Biochemist: The target is a phage tail assembly protein from Gammaproteobacteria: MTQENRLPGWLTLDADAALVRLSRPAQCNGVSVDTLTLRAPTVRDIRLAGKVAGDDAEERELQLFASLAQVSRQDLEGLKLSDYQRLQGAYFRLVQDDTDDTFAYASTGEAPGH

The starting design is an 86-residue minibinder: SIKAAEERYIDFLAYFLGVDKEKAREMYEKVKRPVMKGEITDEERERLRKEFREVFEKKFPLFSDELKDEILEAALRFIKKVKAAQ

Backbone model:
Amino acid sequence: MTQENRLPGWLTLDADAALVRLSRPAQCNGVSVDTLTLRAPTVRDIRLAGKVAGDDAEERELQLFASLAQVSRQDLEGLKLSDYQRLQGAYFRLVQDDTDDTFAYASTGEAPGH
Amino acid sequence: SIKAAEERYIDFLAYFLGVDKEKAREMYEKVKRPVMKGEITDEERERLRKEFREVFEKKFPLFSDELKDEILEAALRFIKKVKAAQ
């Protein structure tokens, strides 16, 4: 069969959430955690992050991840860089799954108007 | 429709990469053109990888190299589905 896309060992992913194992414990919401969970974003999540951050793409991402993981922006700024990069990879895969579903839906030809 | 799916994918690229839609469409078409002609060569893939990395370095310097490459590979997978559906 064709080559499969394997998930990194630090990531557990389904349609609703990504569980991200950190390489070292981090302080989040005043407690030490070994993992962070990003829930799949809604349109509302994306719009709210954009309102807060304006044209700053990095700030938009921090605001979005803070909401999706239910931590503060400051908690995310305190992460080891490679652990923050794990969140970025997890987020991409979460939204990529939605894109695959959207393609399947559109291919069957019954998208809402417009 | 396949066209609608492509437009949504281009909207996704514009959002995710922090570029305007015209730039996202340009990047998408750069990947689409060689895929629609046939199998892309390793040399073509490496050229596309470098072009995507240039955009990332300007907008998302914190992305790992692994993520940058995965974004290109995801675009290639999507366009292969477009090709197969046409």
């Amino acid at each position: 069969m064709t080559q499969e896309n394997r998930l990194p060992g630090w990531l557990t992913l389904d349609a609703d959430a990504a569980l991200v194992r950190l390489s070292r414990p981090a302080q989040c919401n005043g407690v030490s955690v070994d993992t962070l969970t990003l829930r799949a974003p809604t349109v509302r999540d994306i719009r709210l992050a954009g309102k807060v951050a304006g044209d700053d793409a990095e700030e938009r991402e921090l605001q979005l991840f803070a909401s999706l993981a239910q931590v503060s922006r400051q908690d995310l700024e305190g992460l080891k860089l490679s652990d923050y990069q794990r969140l970025q990879g997890a987020y991409f895969r979460l939204v990529q799954d939605d894109t695959d579903d959207t393609f399947a839906y559109a291919s069957t030809g019954e998208a809402p108007g417009h | 429709s396949i066209k609608a799916a492509e437009e949504r994918y281009i909207d996704f690229l514009a959002y995710f990469l922090g570029v305007d839609k015209e730039k996202a469409r340009e990047m998408y078409e750069k990947v689409k053109r060689p895929v629609m002609k046939g199998e892309i060569t390793d040399e073509e893939r490496e050229r596309l990888r470098k072009e995507f990395r240039e955009v990332f370095e300007k907008k998302f310097p914190l992305f790992s190299d692994e993520l940058k490459d995965e974004i290109l590979e995801a675009a290639l997978r999507f366009i292969k589905k477009v090709k197969a559906a046409q």

Where do they meet?

Structural biologist: On a helical surface of the target. The binder's first and fourth helices lie against a stretch that includes target Tyr91, Phe92, Val95 and Phe103, and the loop before its fourth helix reaches target Gln85 and Gln88. Every structure and binding effect we discuss is computed, not measured. Each design is compared with the incumbent, the best so far.

Biochemist: What is the verdict on Arg8His?

Structural biologist: Neutral, by prediction. In the first helix, histidine rests against target Thr102 as arginine does, so that contact does not seem to need a long, charged side chain. The starting design remains the incumbent.

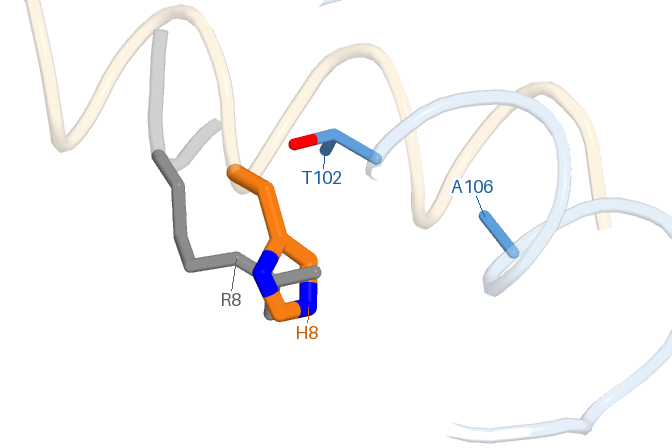
Arg8His beside target Thr102 and Ala106, with the old side chain gray, the new one orange and target residues blue. The close-ups each come from a single predicted structure, whose polar contacts are dashed; the description keeps to bonds found in a majority of the models.

Biochemist: Is the variant with Ala5Glu and Met36Glu predicted to be the better binder?

Structural biologist: No, it is predicted to be comparable, and neither substitution is kept. Position 5 trades packing against target Phe103 for a hydrogen bond to target Thr102, while binder Ser1 and Arg8 lose their contacts. Position 36, in the second helix, has no lasting contact either way. Gains and losses may cancel.

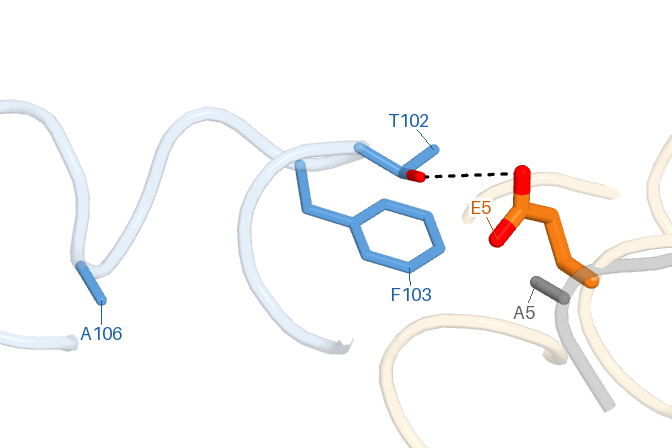
Ala5Glu with target Thr102, Phe103 and Ala106.

Biochemist: Could Ile71Val give the binder a tighter hold on the target?

Structural biologist: No, a looser hold is predicted. Isoleucine in the fourth helix lies against target Phe92, and valine, a carbon smaller, may fill that space less well. The variant cannot be placed reliably on the target, so this explanation is tentative.

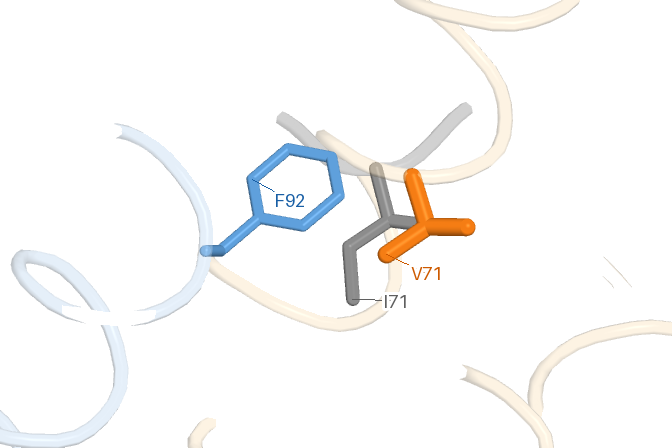
Ile71Val with target Phe92.

Biochemist: Explain briefly how Phe63Tyr changes binding.

Structural biologist: It leaves predicted binding as is. Either ring at this loop position sits against target Gln88, and the added hydroxyl finds no new partner. Phenylalanine stays.

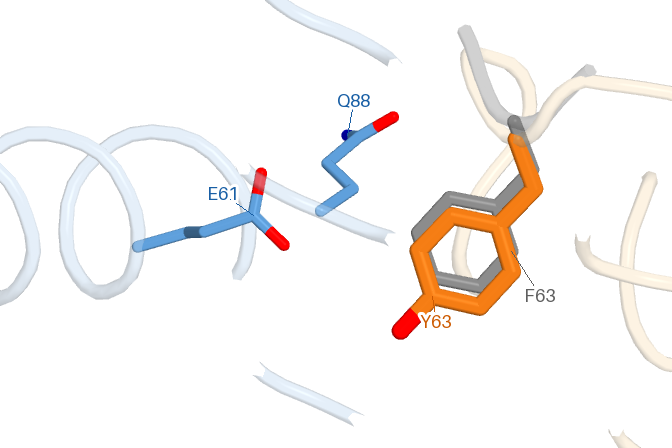
Phe63Tyr near target Glu61 and Gln88.

Biochemist: Your verdict on Leu62Thr?

Structural biologist: Strongly beneficial in the prediction, and this becomes the incumbent. Leucine in this loop offers only a backbone hydrogen bond to target Gln85. Threonine keeps it, nestles against target Leu81 and hydrogen-bonds to target Gln88. Its methyl and hydroxyl probably suit a spot where greasy and polar groups adjoin. Binder Tyr15, Phe60 and Pro61 also gain contacts, suggesting that the whole region seats better.

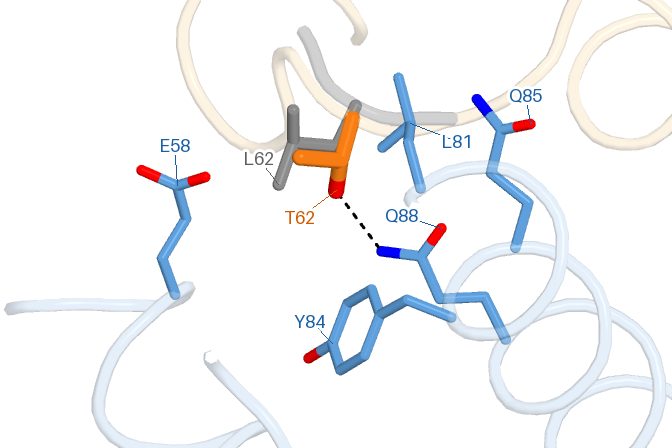
Leu62Thr among target Glu58, Leu81, Tyr84, Gln85 and Gln88.

Biochemist: Is the Thr62Tyr variant predicted to bind better?

Structural biologist: No, it is predicted to be far worse. Tyrosine retains the backbone bond to target Gln85 and touches target Glu58 and Leu81, but the hydrogen bond to target Gln88 disappears. Taken with leucine, this suggests that bulk cannot replace a hydroxyl held close to the backbone. Threonine stays.

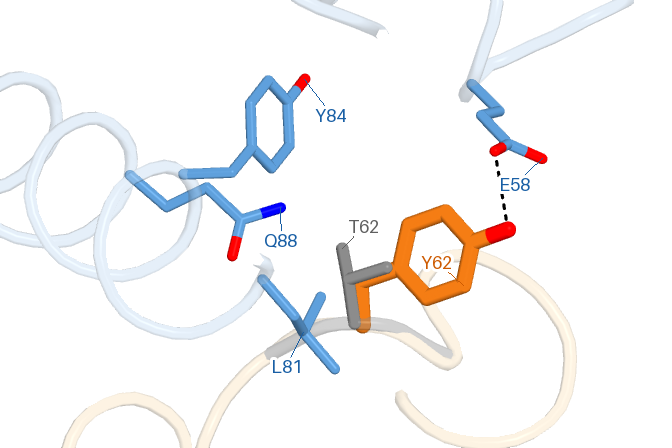
Thr62Tyr among target Glu58, Leu81, Tyr84 and Gln88.

Biochemist: Could Glu70Thr tighten the hold?

Structural biologist: No, the modelled hold is looser. Glutamate in the fourth helix leans on target Phe92 and Arg93, forming a salt bridge with the arginine. Threonine keeps only the Phe92 contact. Removing a negative charge beside that arginine may be the cost, and threonine is also less comfortable in helices.

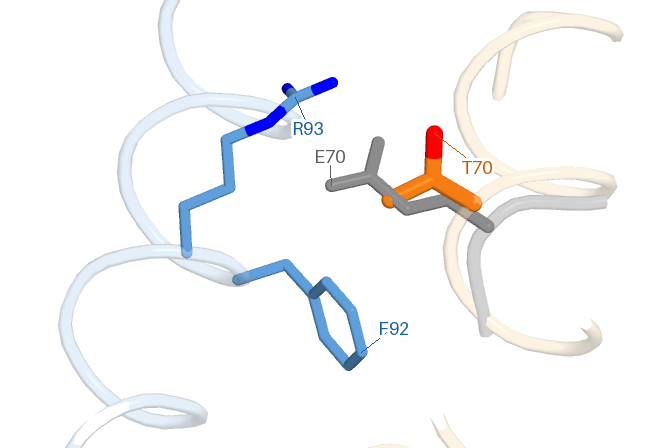
Glu70Thr with target Phe92 and Arg93.

Biochemist: What does Lys59Asp do to binding?

Structural biologist: It erodes predicted binding. Either residue, at the end of the third helix, only grazes target Ala57 and Glu58. However, binder Tyr15 loses contact with target Arg60, and binder Phe60 with target Glu61. Aspartate may be repelled by the nearby glutamates and unsettle its neighbours.

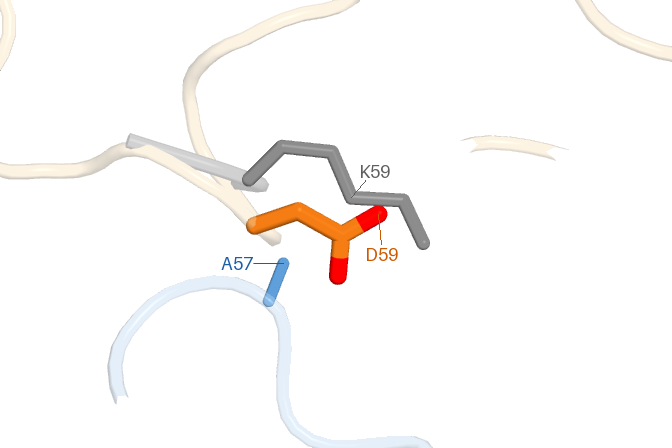
Lys59Asp near target Ala57.

Biochemist: What is the verdict on Phe12Leu?

Structural biologist: Detrimental, as computed. From the first helix, phenylalanine spans target Phe92, Val95 and Thr99. Leucine reaches the last two but misses Phe92, so hydrophobicity alone seems insufficient without the reach of an aromatic ring.

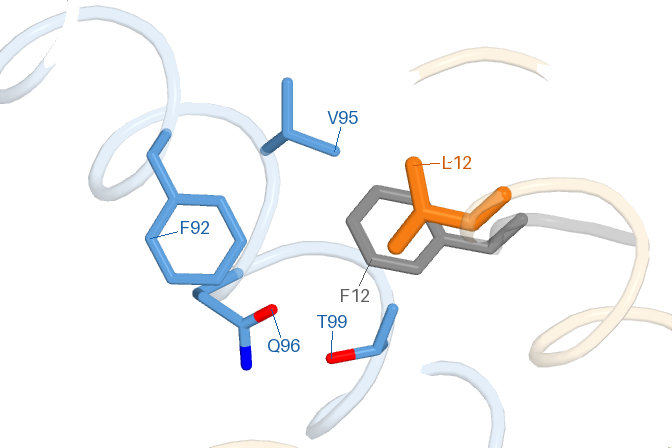
Phe12Leu facing target Phe92, Val95, Gln96 and Thr99.

Biochemist: Is the Ala5Phe variant expected to be the better binder?

Structural biologist: No, it is expected to be comparable. Alanine tucks against target Phe103, whereas the larger ring finds no stable contact. Binder Ser1, Arg8 and Phe12 lose contacts too, so the structure does not explain why there is no penalty. Alanine stays.

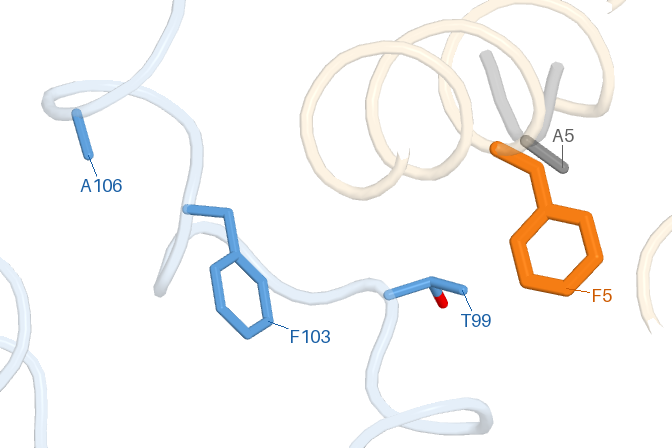
Ala5Phe with target Thr99, Phe103 and Ala106.

Biochemist: Could Phe60Asp give a tighter hold?

Structural biologist: No, the predicted hold is far looser. Phenylalanine in the loop lies against target Ala57 and Glu61. Aspartate gives up that packing and brings a negative charge close to target Glu58 and Glu61, making repulsion the likely cause. Binder Tyr15 also parts from target Arg60.

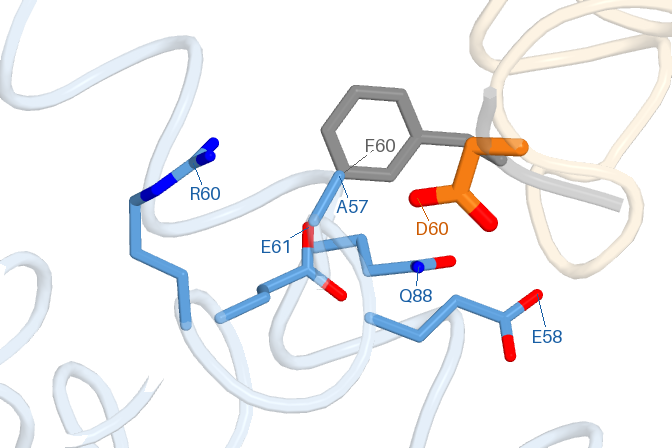
Phe60Asp near target Ala57, Glu58, Arg60 and Glu61.

Biochemist: Explain how Lys59Asn and Arg77Lys together change binding.

Structural biologist: They boost predicted binding, and both enter the incumbent. Asparagine skims target Ala57 and Glu58 just as lysine does, while position 77, in the fourth helix, loses a faint touch with target Asn5. Elsewhere, binder Ile2 gains target Phe103 and Ser107, and binder Phe12 gains target Gln96, though other contacts lapse. The local contacts do not explain the improvement, and neither substitution can be credited alone.

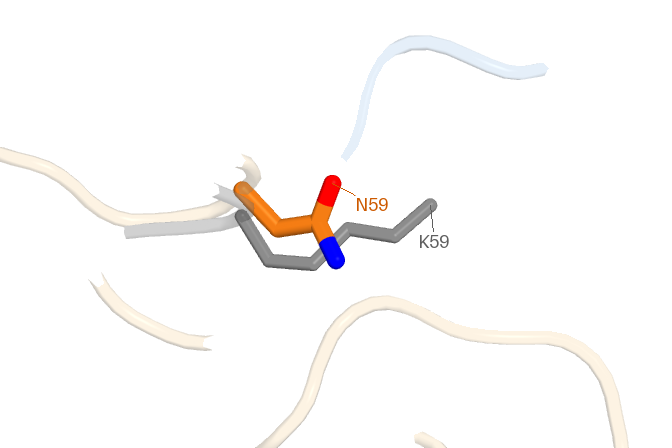
Lys59Asn, with no target residue close enough to be drawn.

Biochemist: Your verdict on Phe63Leu?

Structural biologist: Predicted to be detrimental. Leucine still meets target Gln88, but neighbouring binder Thr62 leaves target Leu81 and bonds to target Glu58. Since tyrosine is tolerated at position 63, a broad ring may support the loop better than leucine can.

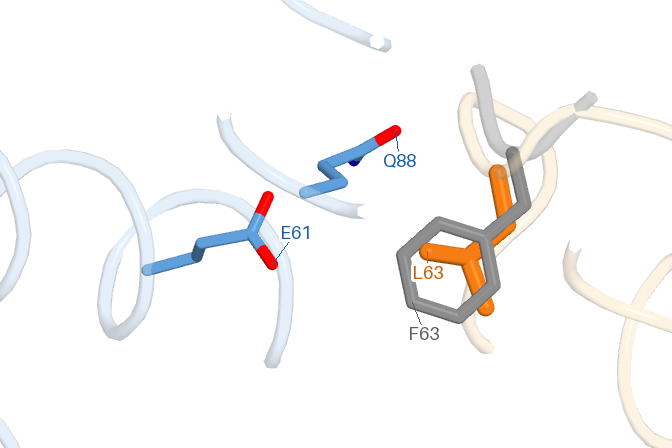
Phe63Leu near target Glu61 and Gln88.

Biochemist: Is the Phe12Tyr variant predicted to be the better binder?

Structural biologist: No, the prediction is comparable, so phenylalanine stays. Tyrosine preserves the packing with target Phe92 and Val95, touches target Thr99 and hydrogen-bonds to target Gln96. That bond may only repay the cost of taking the hydroxyl out of water. The ring appears to be what matters.

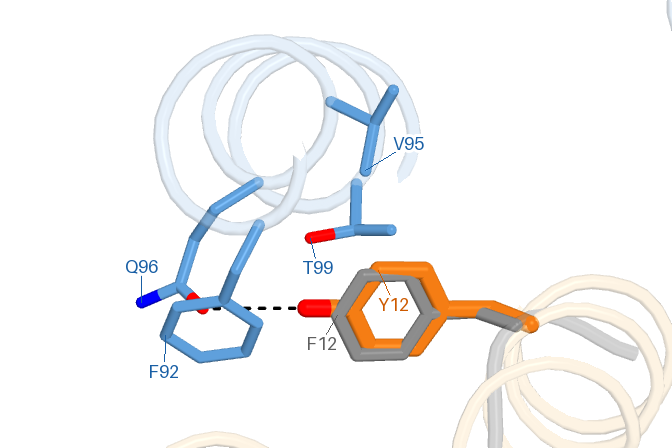
Phe12Tyr facing target Phe92, Val95, Gln96 and Thr99.

Biochemist: Could Phe60Arg tighten the hold?

Structural biologist: Yes, a tighter hold is predicted, and this becomes the incumbent. Phenylalanine simply rests against target Ala57, Glu58 and Glu61. Arginine still lies along Glu58 and forms a salt bridge with Glu61, while binder Tyr15 switches from the target's own Arg60 to that same Glu61. Alongside the aspartate result, this points to charge complementarity with an acidic patch.

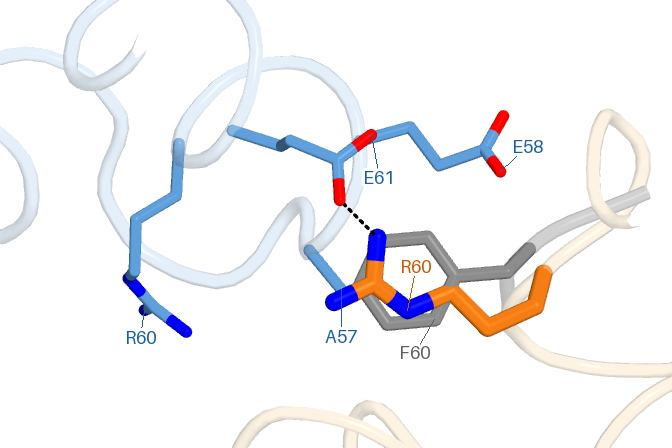
Phe60Arg near target Ala57, Glu58, Arg60 and Glu61.

Biochemist: Briefly, how does Ile2Pro change binding?

Structural biologist: It leaves computed binding about the same. Isoleucine contacts target Phe103 and Ser107, whereas proline merely brushes target Ala106. Packing at this tip may contribute little, and proline is often tolerated at the start of a helix. Isoleucine stays.

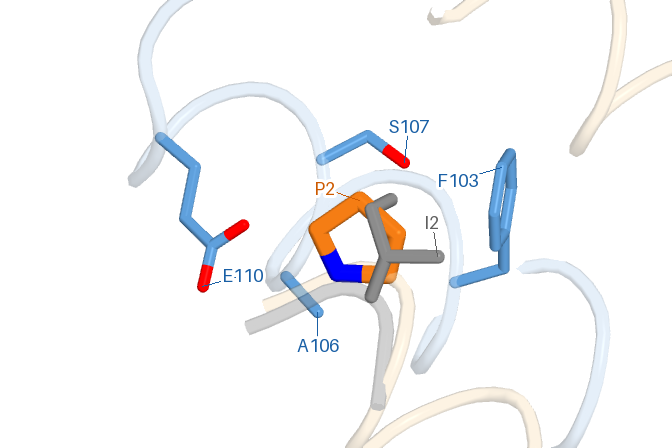
Ile2Pro with target Phe103, Ala106, Ser107 and Glu110.

Biochemist: What is the verdict on Glu70Asp?

Structural biologist: Neutral in the prediction, so glutamate stays. The shorter aspartate loses the salt bridge to target Arg93 and settles against target Phe92. Loss of that bridge alone therefore seems not to explain the threonine result. A negative charge near the arginine may be enough, although the two comparisons involve different incumbents.

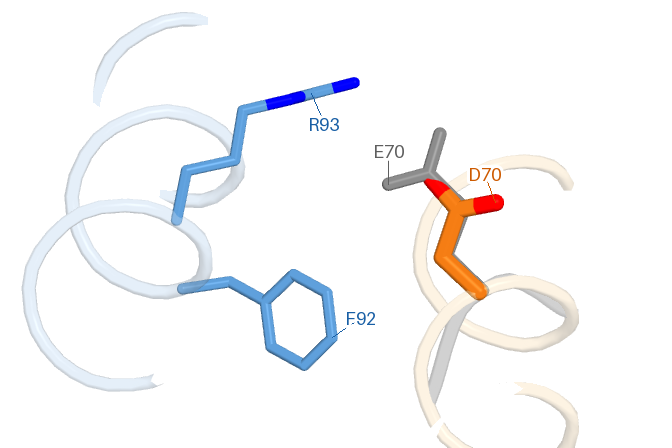
Glu70Asp with target Phe92 and Arg93.

Biochemist: Which design ranks highest overall?

Structural biologist: The one carrying Lys59Asn, Phe60Arg, Leu62Thr and Arg77Lys. It is predicted to bind far better than the starting design, and its interface is modelled with confidence. Its sequence is: SIKAAEERYIDFLAYFLGVDKEKAREMYEKVKRPVMKGEITDEERERLRKEFREVFEKNRPTFSDELKDEILEAALKFIKKVKAAQ

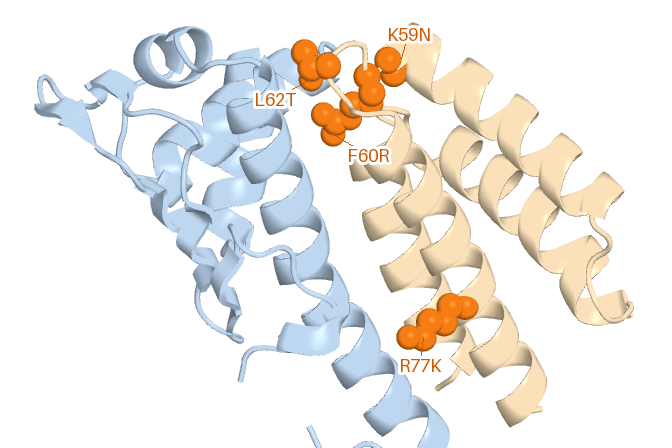
The whole final complex, with the target pale blue, the binder pale orange and side chains that differ from the start as orange spheres.

Biochemist: What does this target want from a binder?

Structural biologist: The predictions favor a hydrophobic helical face beside a loop with well-matched polar groups. Binder Phe12, Phe16, Leu67, Ile71 and Ala74 gather around target Phe92, with an aromatic ring preferred at position 12 and isoleucine over valine at 71. Binder Phe78, Lys81 and Val82 help cover target Phe103, although no substitution probes them.

In the binder's loop, the predictions favor threonine at 62 for target Leu81 and Gln88, arginine at 60 for target Glu58 and Glu61, and an aromatic ring at 63. Either acidic residue serves at binder position 70, near target Arg93, while positions 2, 5 and 8 tolerate the alternatives considered.

The choices to avoid, by prediction, are aspartate at binder position 59 and especially 60, bulky residues at 62, leucine in place of the rings at 12 and 63, threonine at 70 and valine at 71.